Notebook: a 77-residue minibinder against a PAS fold protein from Synechococcus

Target, a PAS fold protein from unclassified Synechococcus (possibly one domain of a longer chain): MENLLSLVVNATDNCIYVKDRDLRFLFVNSAVSRLYEADAESMIGKSDIDFIAPEQSALFNEADRRVIDSGVKECFRFEIEIKGVIYIAEDHKFPVMIDGSRCVAGIGVLTPKAG
Starting binder design, a helical minibinder: MSRQDEVLRRMLRDLDSDRAFLGETLDVELARARREGGPRSSNLRVALFEAFAAENPGLSYEEAKLRFNDELAATLR

Co-folded model of the target and the binder:
């Protein structure tokens, strides 16, 4: 079934994602798929560490854990290297309830520093 | 409907419900995004609207806002 939501969520260049309490992906849009160079379906159930270096995955996951534990949204700006490219990242993370469990969702604006 | 679609809908429904309670309209959010500058907004509703408008270039700005609000509401019901 095609709908407005599916069309626009994959049309934006912004990264949109949802992770469960164990920080495994429940949803990724096309921008995340392109960033991690992986098919969106193959990412479900896996974590950042499965696709990027430990230091880089830790930058995302430390914030993910804080949002899940606190239930309070956070906004972060930082520099991160992913697949050989350095980005300036603005990442907005917020709690969401999925099937009775507190998860973390977010939208990230990643701009190549050298591009 | 796939599991991913279900998760996305739940996330957006929760966000939309909070904003509706606080009374913020798309116009308010768009104005805030313009003041912040930058090439792309990190406000999710604004980012989705910008993508919608880009995919519908024949609509005027005001038509795009009305259509987006209606379509998003219909999608999240």
């Amino acid at each position: 079934m095609e709908n407005l939501l599916s069309l626009v969520v994959n049309a934006t260049d912004n990264c949109i994602y949802v992770k469960d309490r164990d920080l495994r992906f429940l949803f990724v849009n096309s921008a995340v798929s392109r960033l991690y160079e992986a098919d969106a379906e193959s990412m479900i159930g896996k974590s950042d560490i499965d696709f990027i270096a430990p230091e880089q995955s830790a930058l995302f996951n430390e914030a993910d854990r804080r949002v899940i534990d606190s239930g309070v949204k956070e906004c972060f700006r930082f520099e991160i290297e992913i697949k050989g490219v350095i980005y300036i990242a603005e990442d907005h993370k917020f709690p969401v309830m999925i099937d009775g469990s507190r998860c973390v969702a977010g939208i990230g604006v990643l701009t190549p520093k050298a591009g | 409907m796939s599991r991913q679609d279900e998760v996305l809908r739940r996330m957006l429904r929760d966000l939309d419900s909070d904003r509706a309670f606080l009374g913020e309209t798309l116009d308010v959010e768009l104005a805030r995004a313009r003041r912040e500058g930058g090439p792309r907004s990190s406000n999710l509703r604004v980012a989705l609207f910008e993508a919608f408008a880009a995919e519908n270039p024949g609509l005027s700005y005001e038509e795009a806002k009305l259509r987006f609000n209606d379509e998003l509401a219909a999608t999240l019901r």

Every structure and every binding outcome below was computed from predicted models; none has been measured in the laboratory.

The modelled site on the target combined a greasy sheet surface with a charged rim. Ile16, Val18, Leu26, Phe27, Phe94, Val96, Ala105 and Ile107 lay in its strands, and Leu4, Leu5, Val8, Val9 and Ala11 in the helical segment near its N-terminus. Around them sat acidic Asp13, Glu90, Asp91 and Asp99, and basic Lys73. In the starting design, binder helix 1 laid Val7, Leu8 and Met11 over the nonpolar surface, while its Arg3 and Arg10 formed salt bridges with target Asp99. The binder's loop residue Arg40 reached target Asp13 and Leu110, and helices 3 and 4 covered the target's N-terminal segment. The starting design served as the first reference; a candidate replaced it only if predicted to bind better.

1. The first candidate carried two mutations, Met11→Gln in helix 1 and Ala47→Val in helix 3. Met11 had packed against target Val18, Phe94, Val96 and Ala105; Ala47 had only light contact with target Thr12, Asn14 and Ile107. With both changes made, the binder was predicted to bind the target worse, so the reference stayed. The model gave no trustworthy placement for the new side chains. Polar glutamine probably suited the nonpolar pocket less well than methionine, but the pair did not show how much each change mattered.

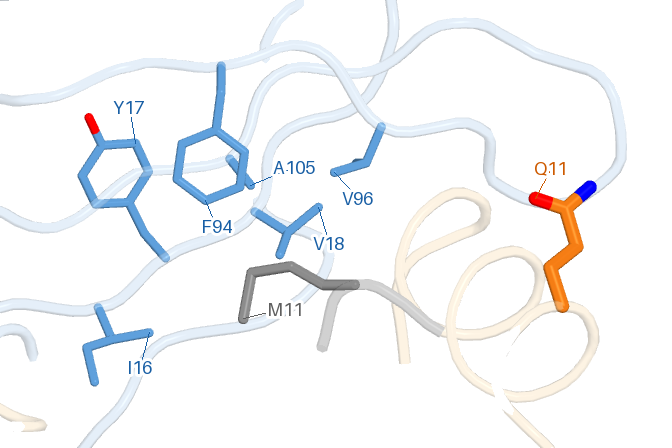
Met11→Gln laid onto the earlier design's pose, with the old side chain gray, the new one orange and target residues Ile16, Tyr17, Val18, Phe94, Val96 and Ala105 blue. Dashes in these pictures mark polar contacts in a single prediction; the discussion ignores those that don't recur across predictions.

2. Two neighbours in helix 4 were changed together: Glu71→Leu and Leu72→Gly. Glu71 had packed on target Leu4, and Leu72 had lightly touched target Leu4 and Leu5. The double variant was annotated as strongly affinity-lowering, a prediction that left the reference in place. Its binding pose was too uncertain to read new contacts from. Glycine removed the whole leucine side chain, a likely loss of nonpolar contact, though the effect of Glu71→Leu could not be separated from it.

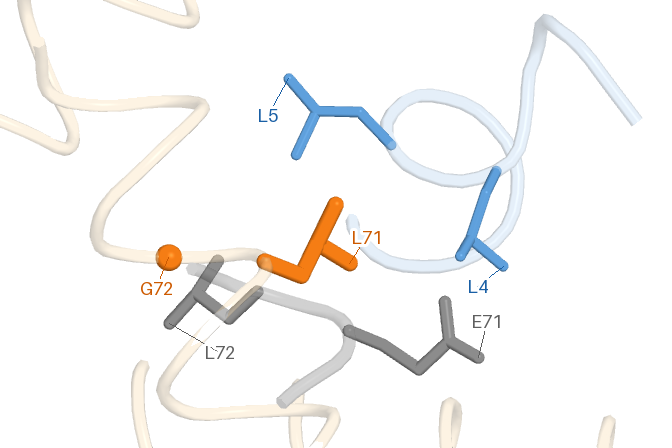
Glu71→Leu and Leu72→Gly, shown with target residues Leu4 and Leu5.

3. The next candidate had one mutation, Phe68→Trp in helix 4, where the phenylalanine had made slight contact with target Leu4. It was built from the reference and, toward the target, was predicted to be neither stronger nor weaker; the reference was kept. Trp68 packed on target Leu4 and Val8, and binder Arg40 gained a hydrogen bond to target Asn14. These extra contacts came with no predicted gain, and the model did not show why.

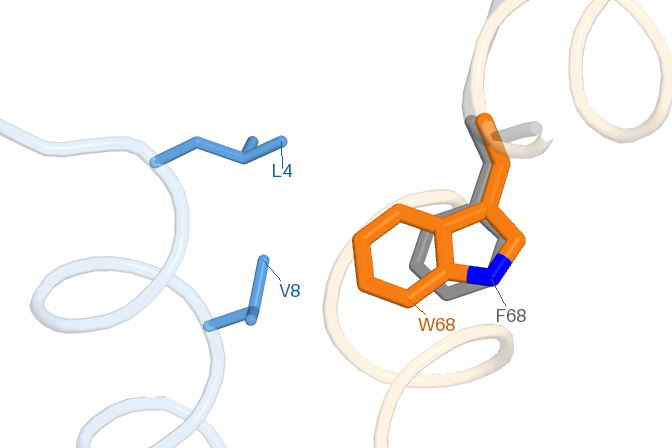
Phe68→Trp, shown with target residues Leu4 and Val8.

4. Three nonpolar positions were changed at once: Met11→Trp in helix 1, and Leu44→Met and Leu48→Trp in helix 3. Met11 had its contacts with target Val18, Phe94, Val96 and Ala105, Leu44 packed on target Ile16 and Ile107, and Leu48 packed on target Val8. With these three mutations, the binder was predicted to bind the target worse, and the reference did not change. No reliable pose emerged. The two tryptophans were much bulkier than the residues they replaced and may have fitted poorly, but the three effects remained entangled.

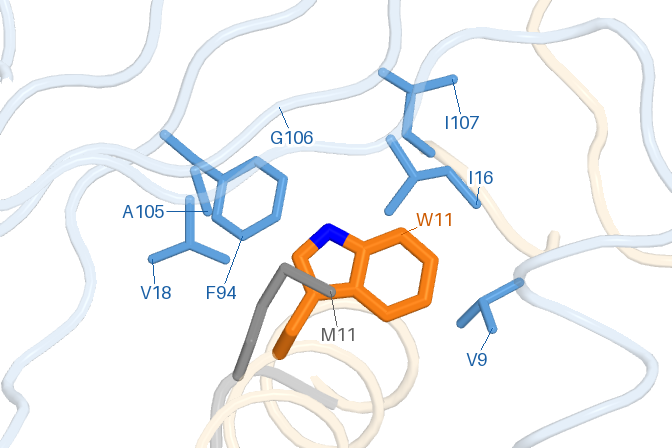
Met11→Trp, shown with target residues Val9, Ile16, Val18, Phe94, Ala105, Gly106 and Ile107.

5. Gln4→Glu in helix 1 was paired with Leu76→Val in helix 4. Gln4 had packed on target Ile44, whereas Leu76 had no steady contact with the target. The variant was annotated as affinity-preserving, again by prediction, and was not carried forward. Glu4 packed on target Phe27 instead of Ile44, and Val76 still had no steady contact. Glutamate and glutamine are similar in size, which may be why the swap was tolerated, although two small opposing effects could also have cancelled.

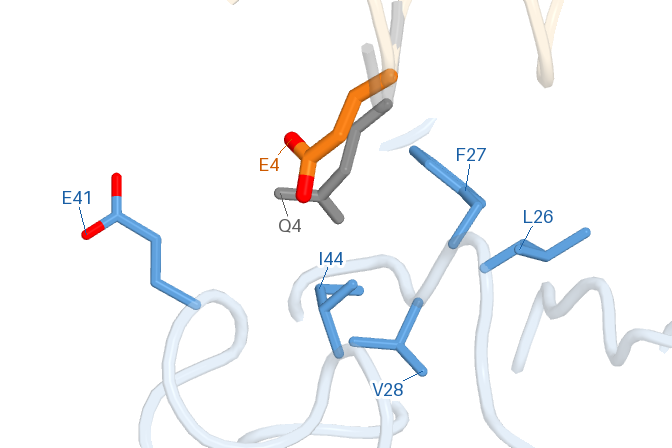
Gln4→Glu, shown with target residues Leu26, Phe27, Val28, Glu41 and Ile44.

6. This candidate combined Arg40→Trp in the loop with Thr75→Ile in helix 4. The Arg40 side chain had hydrogen-bonded to the backbone of target Asp13 and Leu110 and packed on target Asp13, Asn14 and Val109; Thr75 had packed on target Leu5. Built from the reference, the variant was predicted to be the weaker binder toward the target, and the reference remained. The new contacts could not be placed with confidence. Tryptophan lacks arginine's positive charge, a plausible disadvantage beside target Asp13, but Thr75→Ile may have contributed.

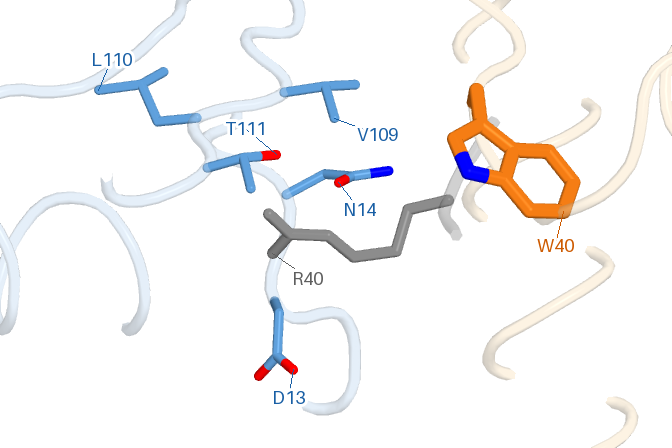
Arg40→Trp, shown with target residues Asp13, Asn14, Val109, Leu110 and Thr111.

7. Leu15→Tyr in helix 1 was made alone. The leucine had made only light contact with target Phe94. With tyrosine there, the binder was predicted to bind the target far better, and this variant became the reference. Tyr15 packed on target Phe94, and binder Asp18, itself unchanged, gained a salt bridge with target Lys73. The larger aromatic side chain probably gave target Phe94 a better partner than leucine had.

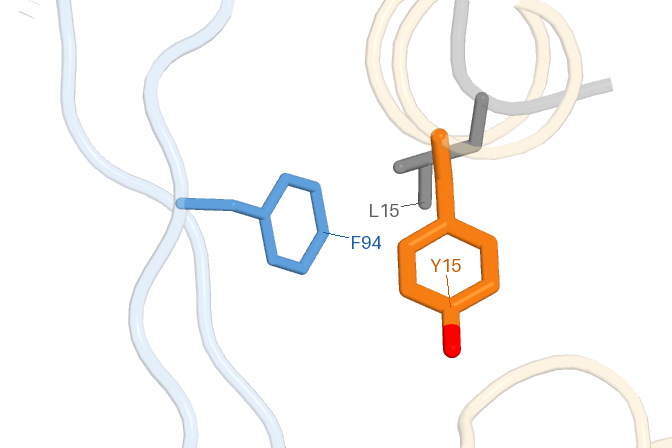
Leu15→Tyr, shown with target residue Phe94.

8. Asp5→Glu in helix 1 was joined by Ser42→Leu in the loop. Asp5 had made slight contact with target Leu5. Ser42 had packed on, and hydrogen-bonded to, target Glu90 and His92. The double variant was annotated as affinity-enhancing, a predicted improvement that made it the new reference. Glu5 touched target Ser6 only lightly. Leu42 packed on target Glu90, Asp91, Gly108 and Val109, and its backbone hydrogen-bonded to target His92, while binder Leu44 lost its packing on target Ile107. Leucine's larger nonpolar side chain may have helped by covering more of this edge, but Asp5→Glu was never tested separately.

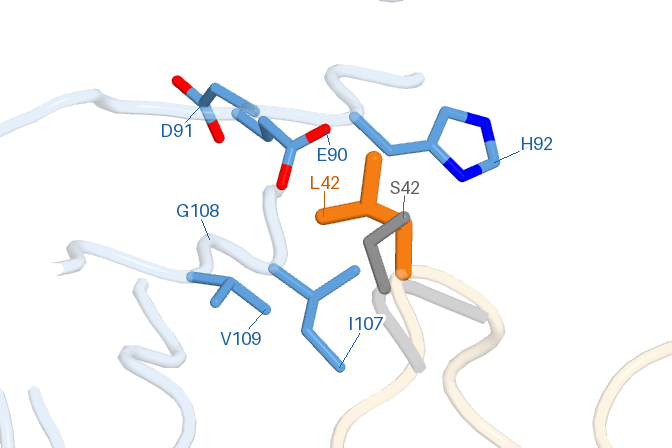
Ser42→Leu, shown with target residues Glu90, Asp91, His92, Ile107, Gly108 and Val109.

9. Three mutations came together: Leu22→Glu in helix 1, and Ala54→Arg and Glu55→Gln in helix 3. Leu22 had lightly touched target Lys73, Ala54 had no steady contact, and Glu55 had packed on target Ala11. Built from the reference, this variant was predicted to be the stronger binder toward the target, and it took over as the reference. Glu22 formed a salt bridge with target Lys73. The Arg54 side chain hydrogen-bonded to the backbone of target Ala11; that of Gln55 did the same to the backbone of target Leu7 and kept its packing on Ala11. Binder Tyr15 also gained packing on target His92, while Leu42 lost its contact with target Asp91. Opposite charges at binder Glu22 and target Lys73 offer one likely reason, but the three contributions were not separated.

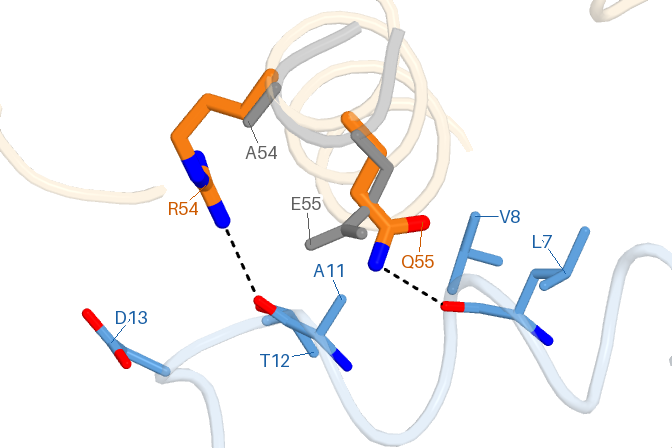
Glu55→Gln and Ala54→Arg, shown with target residues Leu7, Val8, Ala11, Thr12 and Asp13.

10. Tyr15→His and Glu22→Ser in helix 1 were combined with Arg40→Pro in the loop. Tyr15 had packed on target His92 and Phe94, Glu22 had held its salt bridge with target Lys73, and Arg40 had kept its hydrogen bonds and packing around target Asp13, Asn14, Val109 and Leu110. With all three changed, the binder was predicted to bind the target far worse, so the reference stood. The variant's pose was not dependable. Serine and proline carry no charge, so the ionic partner for target Lys73 and the positive charge near target Asp13 were both gone; either loss, or the smaller ring at position 15, could have contributed.

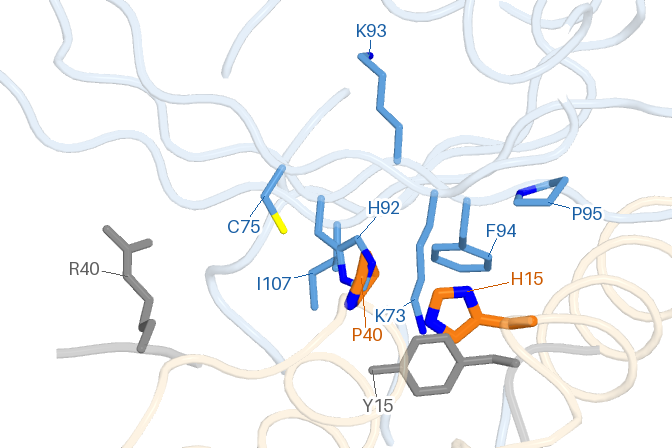
Arg40→Pro and Tyr15→His laid onto the earlier design's pose, shown with target residues Lys73, Cys75, His92, Lys93, Phe94, Pro95 and Ile107.

11. Ala47→Val in helix 3 was made with Thr75→Ser in helix 4. Ala47 had light contact with target Thr12, Asn14 and Ile107, and Thr75 packed on target Leu5. The variant was annotated as affinity-lowering by prediction, and the reference was retained. Val47 packed on target Thr12, Asn14 and Ile107, and binder Leu42 gained packing on target His92. Ser75 only grazed target Leu4, while the contacts of Tyr15 with target His92 and of Ala51 with target Thr12 disappeared. Valine's added bulk may have shifted neighbouring contacts, though serine's smaller side chain could also have mattered.

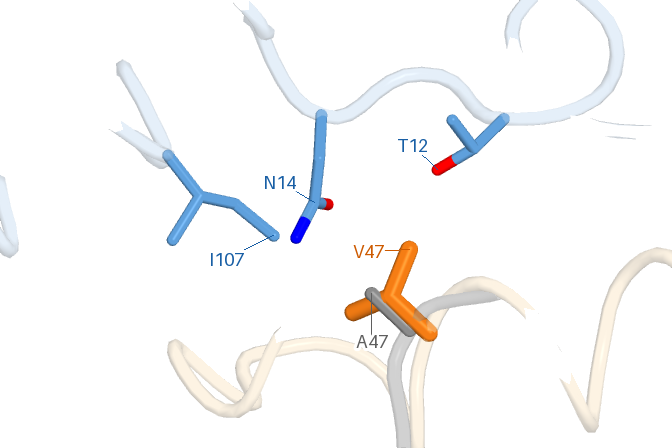
Ala47→Val, shown with target residues Thr12, Asn14 and Ile107.

12. Here Ala47→Val was the only mutation, replacing the same lightly touching alanine. Built from the reference, it was predicted to be the weaker binder toward the target, and the reference was unchanged. Val47 again packed on target Thr12, Asn14 and Ile107, and binder Leu44 gained packing on target Ile107, but the Tyr15–target His92 and Ala51–target Thr12 contacts were lost. The larger side chain probably gained local contact at the expense of its surroundings.

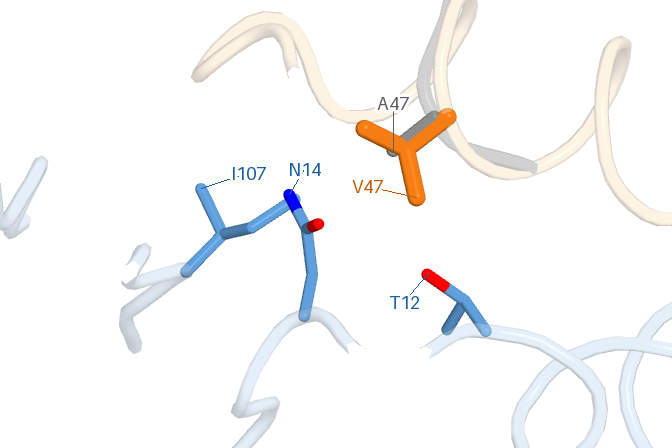
Ala47→Val as a single mutation, shown with target residues Thr12, Asn14 and Ile107.

13. Val7→Ile in helix 1 was tested alone. Val7 had packed on target Val18 and Leu26. With isoleucine there, the binder was predicted to bind the target worse, and the reference was kept. Ile7 packed on the same two residues. Elsewhere, the Gln4 side chain gained a hydrogen bond to the backbone of target Leu26 but lost packing on target Phe27; Tyr15 lost target His92, and Gln55 lost its hydrogen bond to the backbone of target Leu7. The slightly larger side chain may have been enough to disturb a close fit.

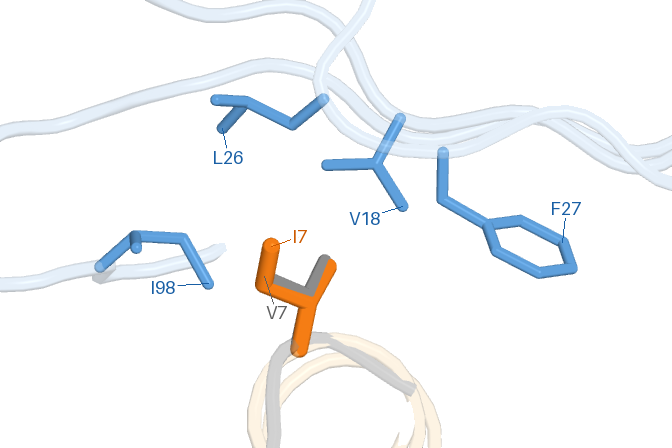
Val7→Ile, shown with target residues Val18, Leu26, Phe27 and Ile98.

14. This candidate combined Asp14→Ala in helix 1, Val28→Ala in helix 2 and Ala47→Val in helix 3. Asp14 had packed on target Val96, and its side chain had hydrogen-bonded to the backbone of target Met97. Val28 had no steady target contact, and Ala47 had its usual light ones. The triple variant was annotated as strongly affinity-lowering, a prediction that left the reference standing. Ala14 still packed on target Val96 but lost the hydrogen bond, which alanine's nonpolar side chain cannot make. Ala28 remained without steady contact. Val47 packed as before, Leu42 and Leu44 gained some contacts, and Met11, Tyr15 and Arg40 each lost one. Ala47→Val alone had been predicted to weaken binding, but less severely; the lost hydrogen bond may account for part of the difference.

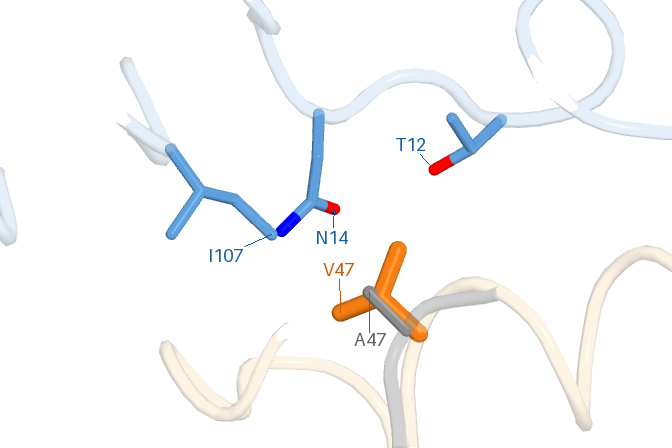
Ala47→Val within the triple variant, shown with target residues Thr12, Asn14 and Ile107.

15. Val7→Ile in helix 1, Ser41→Ala in the loop and Thr75→Ser in helix 4 were made together. Val7 had packed on target Val18 and Leu26, the backbone of Ser41 had hydrogen-bonded to target Asn14, and Thr75 had packed on target Leu5. Built from the reference, the variant was predicted to be much the weaker binder toward the target, and the reference stayed. Ile7 kept its two contacts, Ala41 had no steady one, and the Ser75 side chain hydrogen-bonded to the backbone of target Met1. Arg40 lost its packing on target Asp13 and Asn14. Isoleucine's extra bulk may again have counted against the variant, but the larger predicted loss than with Val7→Ile alone could not be assigned to either other mutation.

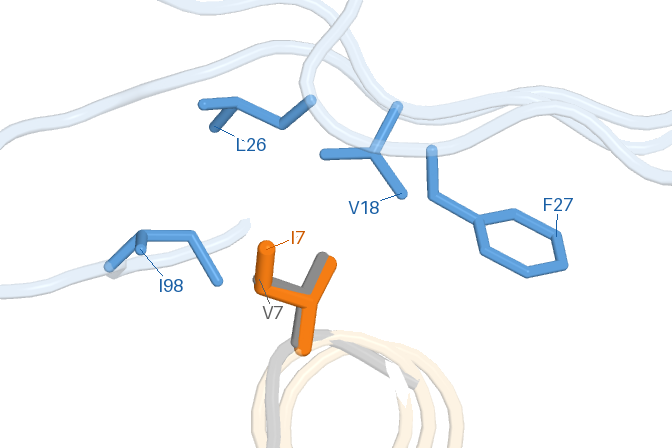
Val7→Ile within the triple variant, shown with target residues Val18, Leu26, Phe27 and Ile98.

16. Arg19→Lys in helix 1 was a single mutation that kept the positive charge. Arg19 had sat close to target Lys73, a like charge. With lysine there, the binder was predicted to bind the target far worse, and the reference was not replaced. Lys19 remained near target Lys73. Tyr15 lost its packing on target His92, and Arg40 lost its packing on target Asp13 and Asn14, while Leu42 regained target Asp91. Charge alone cannot explain the result, because it did not change, and the contacts at position 19 give no clear reason for so large a drop.

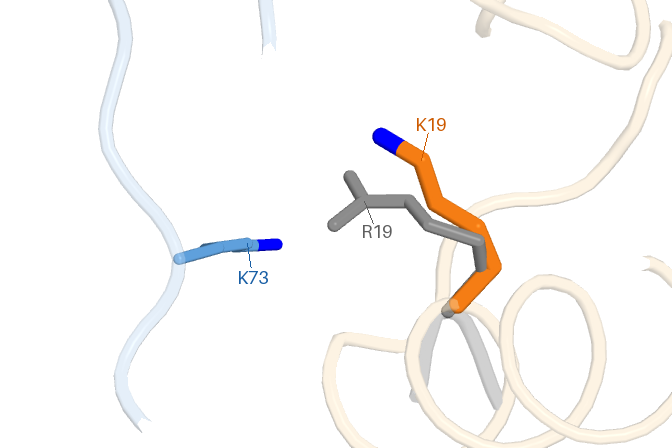
Arg19→Lys, shown with target residue Lys73.

The overall best was candidate 9, carrying Asp5→Glu, Leu15→Tyr, Leu22→Glu, Ser42→Leu, Ala54→Arg and Glu55→Gln. It was predicted to bind far better than the starting design, with a confidently modelled interface.

Final binder design: MSRQEEVLRRMLRDYDSDRAFEGETLDVELARARREGGPRSLNLRVALFEAFARQNPGLSYEEAKLRFNDELAATLR

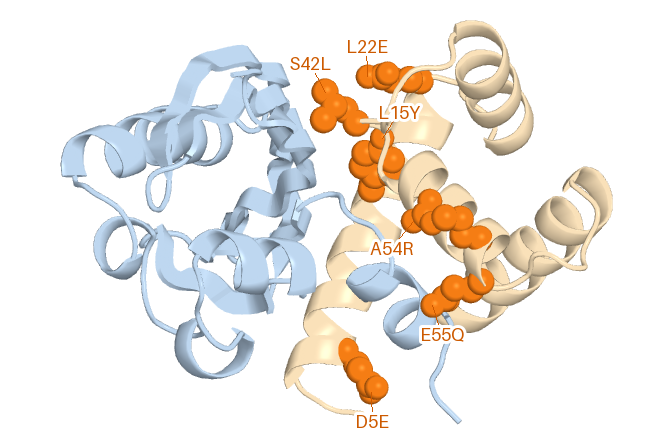
The whole final complex, with the target pale blue, the binder pale orange and the side chains that differ from the start shown as orange spheres.

What this target wants from a binder, as far as the predictions go, is a nonpolar core with matched charges around it. The clearest single preference was for tyrosine at binder position 15, against target Phe94. At position 7, the predictions favored valine over isoleucine. Methionine at 11 covered target Val18, Phe94, Val96 and Ala105; glutamine and tryptophan there appeared only in weaker combinations, so keeping methionine is sensible but not proven. Leucine at 42 looked favorable along the edge formed by target Glu90, Gly108 and Val109, with the doubt that it arrived alongside another change.

Around this core, the predictions favored acidic side chains at 18 and 22 facing target Lys73, and arginine at 3 near target Asp99. Arginine at 40 is worth keeping for its reach to target Asp13 and Leu110, since both replacements fell in weaker combinations. Aspartate at 14 is also a reasonable choice for its hydrogen bond to target Met97, though its removal was never tested alone. Arginine at 54 and glutamine at 55 may help by hydrogen-bonding to the target's N-terminal segment.

The predictions advise against valine at 47, which lowered predicted binding alone and appeared only in weaker combinations, and against lysine at 19, even though the charge is conserved. Position 68 accepted phenylalanine or tryptophan equally well. More contact was not always better: Val47 touched more of the target than alanine did, yet the design was predicted to bind less well. A new side chain is best judged by what it does to its neighbours as well as by what it touches itself.